# An antibody Fv against a Cellulosilyticum DUF2577 protein

The starting design is an antibody Fv that spans a face of its target, a DUF2577 family protein from Cellulosilyticum. Every structure and binding effect here is a computed prediction, and nothing has been measured.

Target: MINNPYNGILSIIKQQNNTSSPAVVIGKVISNNPLSVSIGELFLDREDLMVNENIKGFNQGDTLAMVPTSNKQKYIILCKVVNL

Starting design: VH: DVQLQESGPSLVKPSQTLSLTCSVTGDSISSGGWSWIRKFPGNRLEYMGYVAYGGSTNYNPSLKSRISITRDTSKNQYYLDLNSVTTEDTATYYCANISLDYWGQGTLVTVSA VL: DIVLTQSPATLSVTPGNSVSLSCRASQSVRRKLHWYQQKSHESPRLLIKFADELESGIPSRFSGSGSGTDFTLSINSVETEDFGMYFCQQSNSTLRTFGGGTKLEIK

Numbering runs sequentially along each chain. Binder residues carry HC (heavy chain) or LC (light chain), and unlabelled residues belong to the target.

The HC loops gather around I30, N32 and Q60. LC CDR-L3 hydrogen-bonds to the backbone of E41 and F43, while LC R30 and LC K32 face the acidic loop holding D45, E47 and D48. Each mutant is compared with the baseline, the best design so far.

## The acidic loop and the light-chain loops

Problem: LC K32 forms salt bridges with D45, E47 and D48, and LC S93 grazes E41 and F43. Is the LC K32E, LC S93L mutant a stronger binder than the baseline?

Solution: No, it is predicted to be far weaker. It finds no reliable pose, so its contacts are unknown. Glutamate facing an acidic loop probably turns attraction into repulsion.

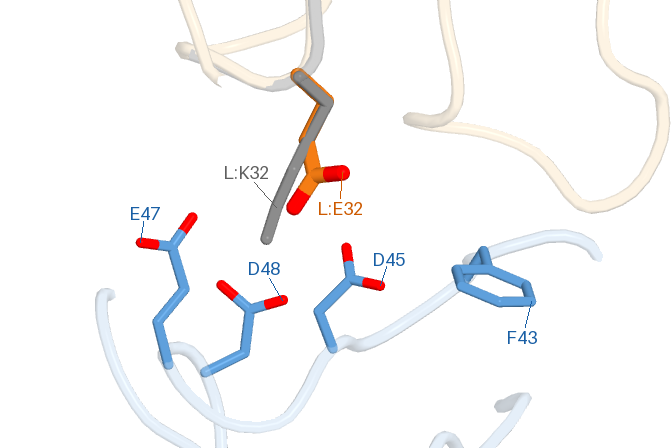
LC K32E, laid onto the earlier pose, near F43, D45, E47 and D48, with the old side chain gray, the new one orange and target residues blue. Throughout, dashed lines are the polar contacts of just the one model drawn; the text counts only contacts that most of the models share.

Problem: HC A52 rests on I30, and LC K32 pairs with the acidic loop. Do HC A52W and LC K32H affect binding?

Solution: They seem to: predicted binding weakens sharply, and the pose is uncertain. Tryptophan may crowd I30, and mostly neutral histidine is a poor substitute for lysine's charge. Either could be responsible.

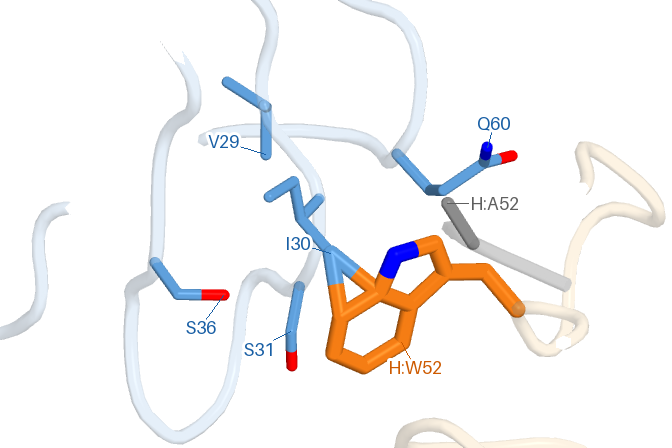
HC A52W near V29, I30, S31, S36 and Q60.

Problem: LC F50 lies against D45 and E47. LC N92 and LC T94 bond to the backbone of F43 and E41 respectively, and LC T94 also touches both residues. What do LC F50Y, LC N92L and LC T94L do to complex formation?

Solution: Complex formation is predicted to be favoured, and this mutant becomes the baseline. LC Y50 hydrogen-bonds to D45 and reaches R46. Both backbone bonds survive, and LC L94 extends to S38 and L42. The hydroxyl and the broader nonpolar cover plausibly both help.

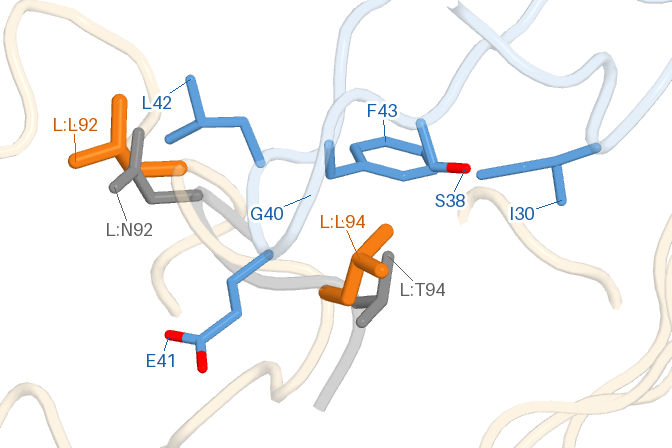
LC T94L and LC N92L near S38, E41, L42 and F43.

Problem: HC A52 touches I30, LC Y50 bonds to D45, and LC R96 leans on F43. Does the HC A52G, LC Y50W, LC R96P mutant bind more strongly?

Solution: No, its predicted binding is much weaker. Glycine scarcely reaches I30, tryptophan loses the D45 bond, and proline leaves F43. The losses probably add up.

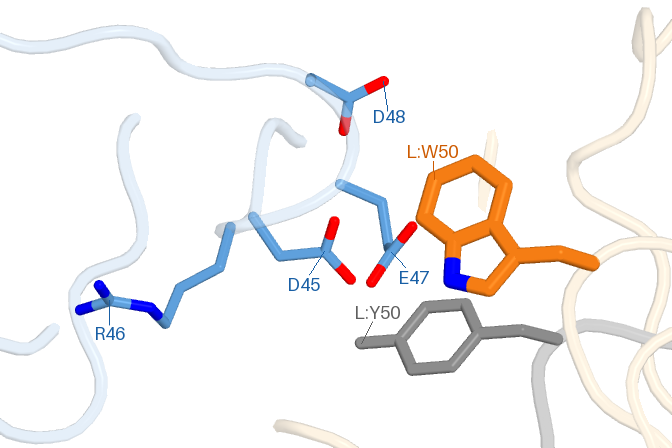
LC Y50W beside D45, R46, E47 and D48.

Problem: HC L100 has no lasting target contact, LC Y50 bonds to D45, and LC L94 covers S38, E41, L42 and F43. Do HC L100F, LC Y50F and LC L94V change binding?

Solution: Apparently so: modelled binding weakens. HC F100 still makes no lasting contact, LC F50 cannot bond to D45, and LC V94 falls short of S38 and L42. Reduced cover and the missing hydroxyl are likely causes.

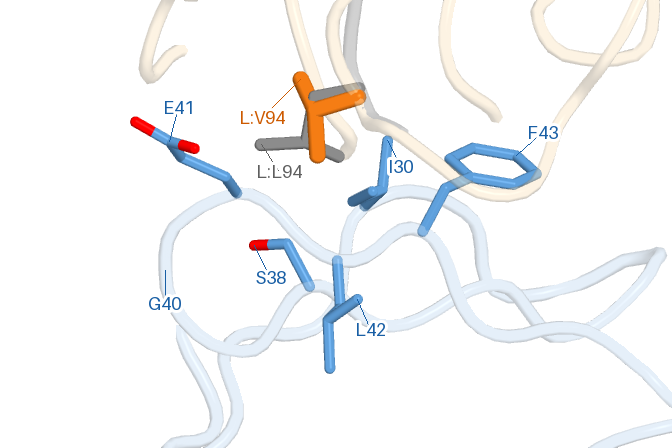
LC L94V near S38, E41, L42 and F43.

## Around I30 and across the light chain

Problem: HC S31 shares a backbone bond with N32, and HC G33 skims I30 and S31. HC Y53 lies against V29, N32, N59 and Q60 and bonds to the I30 backbone. How do HC S31R, HC G33N and HC Y53R affect the complex?

Solution: Its formation is predicted to be strongly disfavoured. HC R53 bonds to N32 and Q60, but HC R31 disengages, and HC Y50, HC A52 and HC I98 all lose I30. Larger polar groups may push the loops off this nonpolar spot.

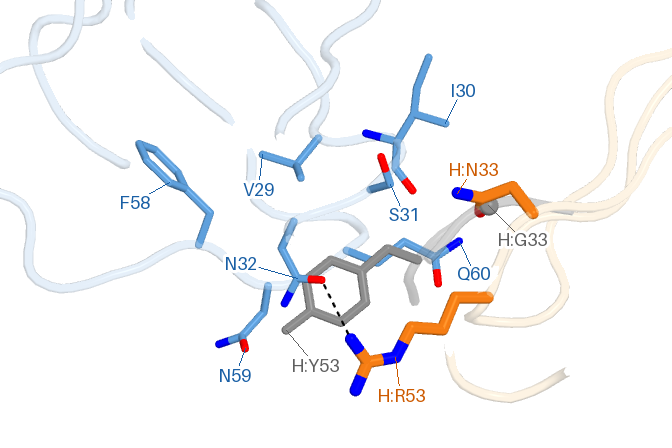
HC Y53R and HC G33N near V29, I30, S31, N32 and Q60.

Problem: HC S31 and LC L92 make backbone bonds with N32 and F43 respectively, and LC Y50 bonds to D45. Is the HC S31M, LC Y50M, LC L92Y mutant a stronger binder?

Solution: No, it is expected to be weaker. HC M31 adds side-chain contact with N32, and LC Y92 reaches L42, but LC M50 touches only E47. Salt bridges from LC K32 to D45 and LC E53 to R46 disappear, suggesting a looser hold on that loop.

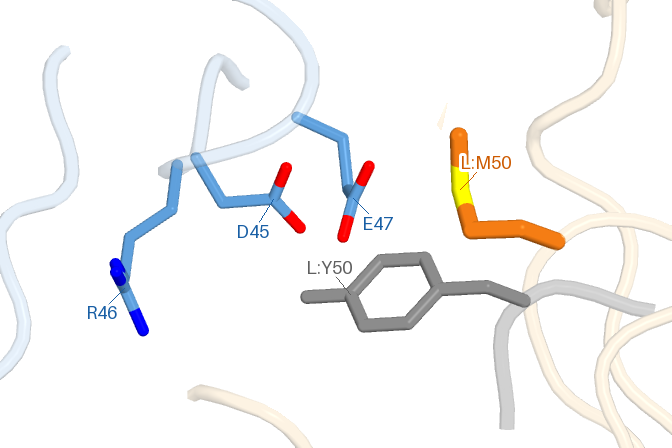
LC Y50M beside D45, R46 and E47.

Problem: HC Y53 spreads over V29, N32, N59 and Q60, and LC Y50 bonds to D45. Do HC Y53N and LC Y50F influence binding?

Solution: They don't appear to: predicted binding is about the same, and the baseline stays. HC N53 keeps the I30 backbone bond and hydrogen-bonds to N32 and G61, perhaps offsetting the lost D45 bond.

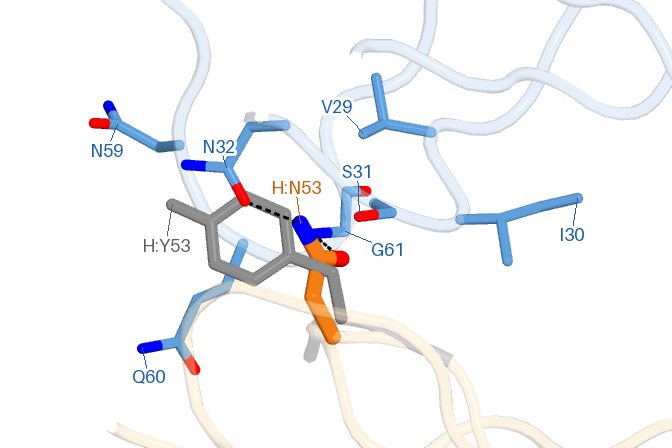
HC Y53N near I30, S31, N32, Q60 and G61.

Problem: HC G33 only brushes I30 and S31, as LC S93 does E41, L42 and F43. What follows for the complex from HC G33A and LC S93F?

Solution: Its formation is predicted to be favoured, and both swaps join the baseline. The alanine methyl meets I30, and the phenylalanine settles against E41 and L42. Each probably fills loosely occupied space.

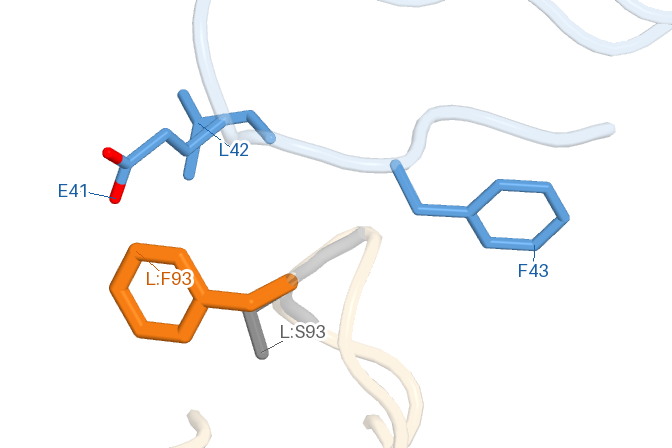
LC S93F beside E41, L42 and F43.

## The I30 and F43 patch and its edges

Problem: HC I98 touches both I30 and F43, while LC Y50 lies along D45, R46 and E47. Does the HC I98K, LC Y50L mutant bind better than the baseline?

Solution: No, it is predicted to bind far worse, and no dependable pose emerges. A charge between nonpolar residues is likely costly, and leucine cannot supply the D45 bond.

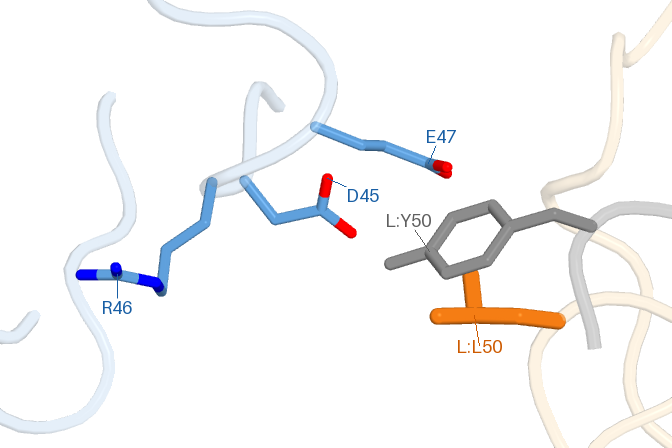
LC Y50L near D45, R46 and E47.

Problem: HC Y50 sits against I30, and HC Y53 covers V29, N32, N59 and Q60. Do HC Y50F and HC Y53I matter for binding?

Solution: Seemingly not: modelled binding is about level, so neither is kept. HC F50 still meets I30, while HC I53 touches V29, I30, S31 and Q60 and retains the I30 backbone bond. Nonpolar contact appears sufficient here.

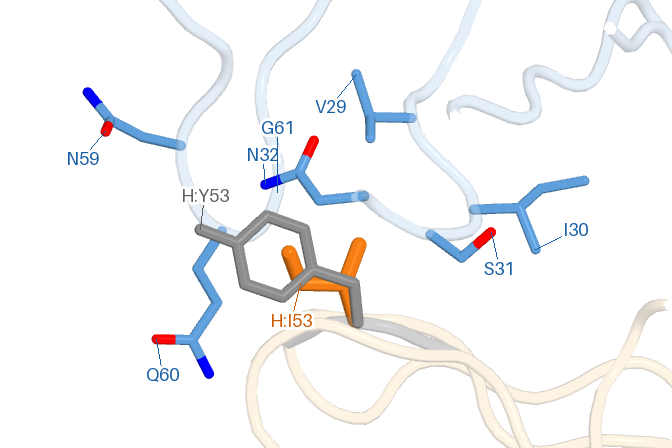
HC Y53I near V29, I30, S31 and Q60.

Problem: HC A33 touches I30, LC S91 touches F43, and LC L94 spans S38, E41, L42 and F43. How does the complex fare with HC A33S, LC S91Y and LC L94M?

Solution: Its formation is predicted to be heavily disfavoured. LC Y91 stays on F43, and LC M94 trades L42 for I30. HC S33 only grazes I30, HC Y50 and HC A52 lose it, and the HC S31 bond to N32 breaks. Added LC bulk or the polar serine may unseat the HC.

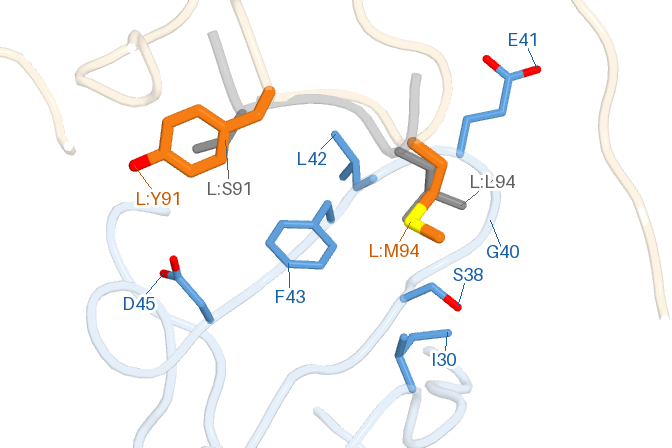
LC L94M and LC S91Y near I30, S38, E41, L42 and F43.

Problem: LC L92 touches L42 and bonds to the F43 backbone, and LC F93 covers E41 and L42. Is the LC L92Y, LC F93M mutant a stronger binder?

Solution: No, it is predicted to be roughly equivalent, and the baseline stands. LC Y92 repeats leucine's contacts, while LC M93 keeps only E41. This edge seems to accept different large side chains.

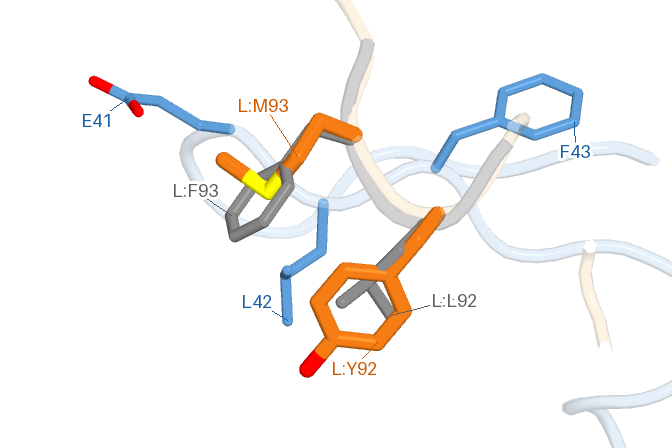
LC F93M and LC L92Y beside E41, L42 and F43.

## The heavy-chain loops and their LC neighbours

Problem: HC Y53 bonds to the I30 and Q60 backbones, while HC G55 and LC V29 have no persistent target contact. Do HC Y53S, HC G55E and LC V29I alter binding?

Solution: They don't seem to: expected binding is about unchanged, and none is kept. HC S53 touches only Q60, and the other new residues stay clear. HC G32 gains a bond to Q60, but HC A33 and HC A52 lose I30, and HC S31 loses N32. The contacts don't explain the tie.

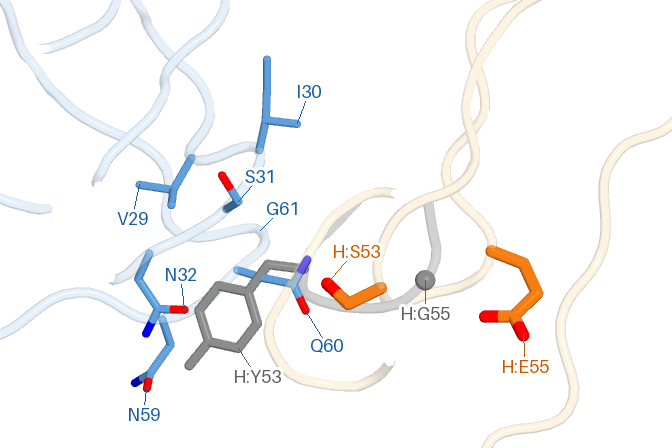
HC Y53S and HC G55E near I30, N32 and Q60.

Problem: HC Y53 bonds to the I30 backbone, HC I98 bridges I30 and F43, and LC Y50 bonds to D45. What do HC Y53N, HC I98L and LC Y50F mean for complex formation?

Solution: It is predicted to be disfavoured. HC L98 keeps both partners, but HC N53 holds only Q60, HC A33 and HC A52 leave I30, and the D45 bond is gone. The other swaps were neutral together on an earlier baseline, so leucine's shape or the changed surroundings may be responsible.

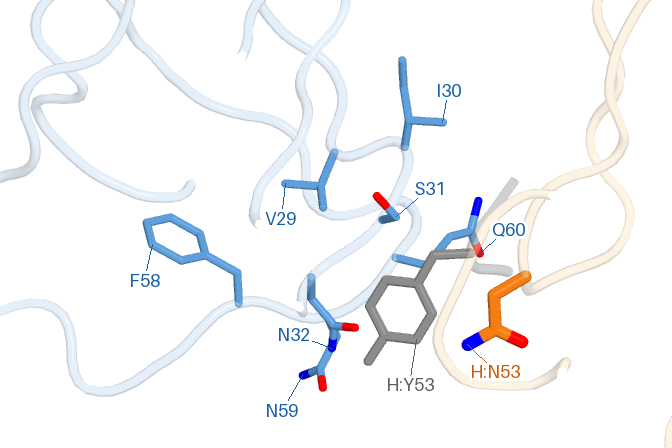
HC Y53N near I30, N32 and Q60.

Problem: HC Y53 covers V29, N32, N59 and Q60, while HC S56 and HC S99 make no regular target contact. Does the HC Y53S, HC S56N, HC S99F mutant bind more strongly?

Solution: Yes, it is predicted to be stronger, and it becomes the baseline. HC F99 reaches P34, S36 and F43, HC S53 hydrogen-bonds to N32 and the I30 backbone, and HC N56 stays clear. HC Y53S brought no gain with different partners, so the new ring is a plausible but unproven cause.

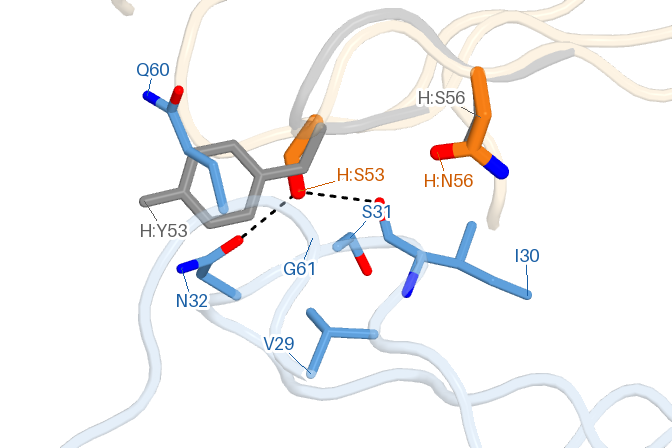
HC Y53S and HC S56N, with the old binder laid onto the new pose, near I30, N32 and Q60.

Problem: HC S31 and LC L92 share backbone bonds with N32 and F43 respectively, and LC R96 rests against F43. Do HC S31Y, LC L92V and LC R96F affect binding?

Solution: They seem to: predicted binding weakens. Both LC positions keep their F43 contacts, but HC Y31 abandons N32 for Q60, and HC A33 and HC A52 lose I30. A shifted CDR-H1 may be the cause.

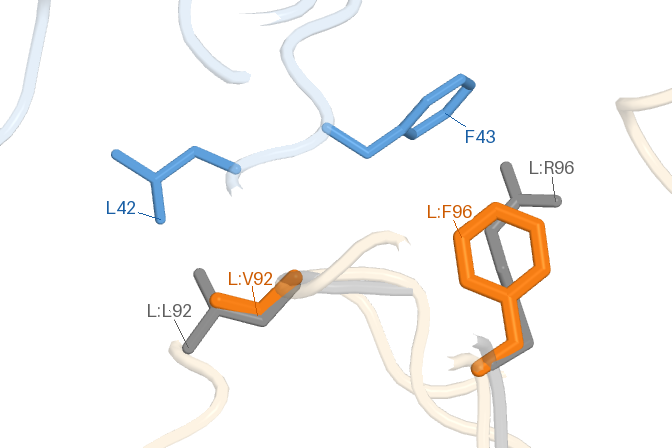
LC L92V and LC R96F beside L42 and F43.

Problem: HC S53 bonds to I30 and N32, HC F99 covers P34, S36 and F43, and LC Y50 bonds to D45. How does complex formation respond to HC S53N, HC F99Q and LC Y50F?

Solution: It is predicted to be disfavoured. HC Q99 bonds to S31 and touches P34 but gives up S36 and F43. HC N53 retains only Q60, and LC F50 lacks the D45 bond. One new polar link probably cannot repay these losses.

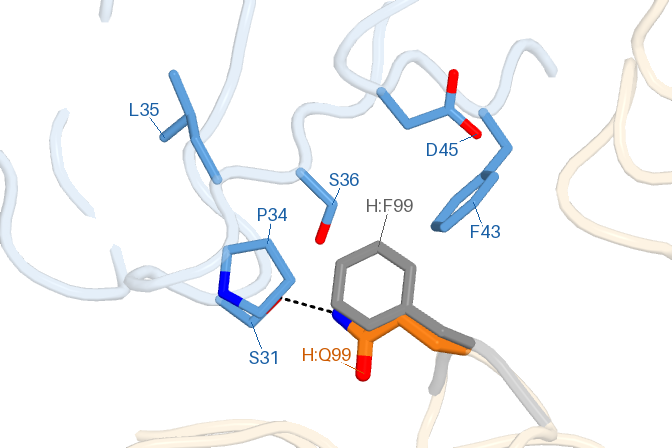
HC F99Q near S31, P34, S36 and F43.

## The resulting interface

The best design carries HC G33A, HC Y53S, HC S56N, HC S99F, LC F50Y, LC N92L, LC S93F and LC T94L. It has a confidently modelled interface and is predicted to bind far better than the start.

Final design: VH: DVQLQESGPSLVKPSQTLSLTCSVTGDSISSGAWSWIRKFPGNRLEYMGYVASGGNTNYNPSLKSRISITRDTSKNQYYLDLNSVTTEDTATYYCANIFLDYWGQGTLVTVSA VL: DIVLTQSPATLSVTPGNSVSLSCRASQSVRRKLHWYQQKSHESPRLLIKYADELESGIPSRFSGSGSGTDFTLSINSVETEDFGMYFCQQSLFLLRTFGGGTKLEIK

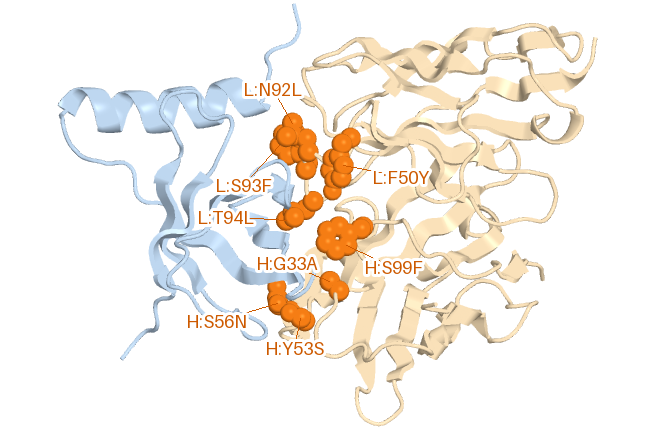
The whole final complex, with the target pale blue, the binder pale orange and side chains that differ from the start as orange spheres.

The predictions favour close nonpolar cover of I30 and F43: alanines at HC 33 and HC 52, isoleucine at HC 98, and aromatic rings at HC 50 and HC 99. Along E41 to F43, they favour intact CDR-L3 backbone bonds, leucine at LC 94 and large side chains at LC 92 and LC 93. The acidic loop appears to want lysine at LC 32 and tyrosine at LC 50, while serine at HC 31 suits the backbone bond to N32. HC 53 is more permissive, though the result depends on accompanying swaps.

Because the swaps came in groups, these preferences are inferences. The predictions argue against removing the positive charge at LC 32, placing charged or polar groups against I30 and F43, and adding bulk that could lift the HC loops off I30.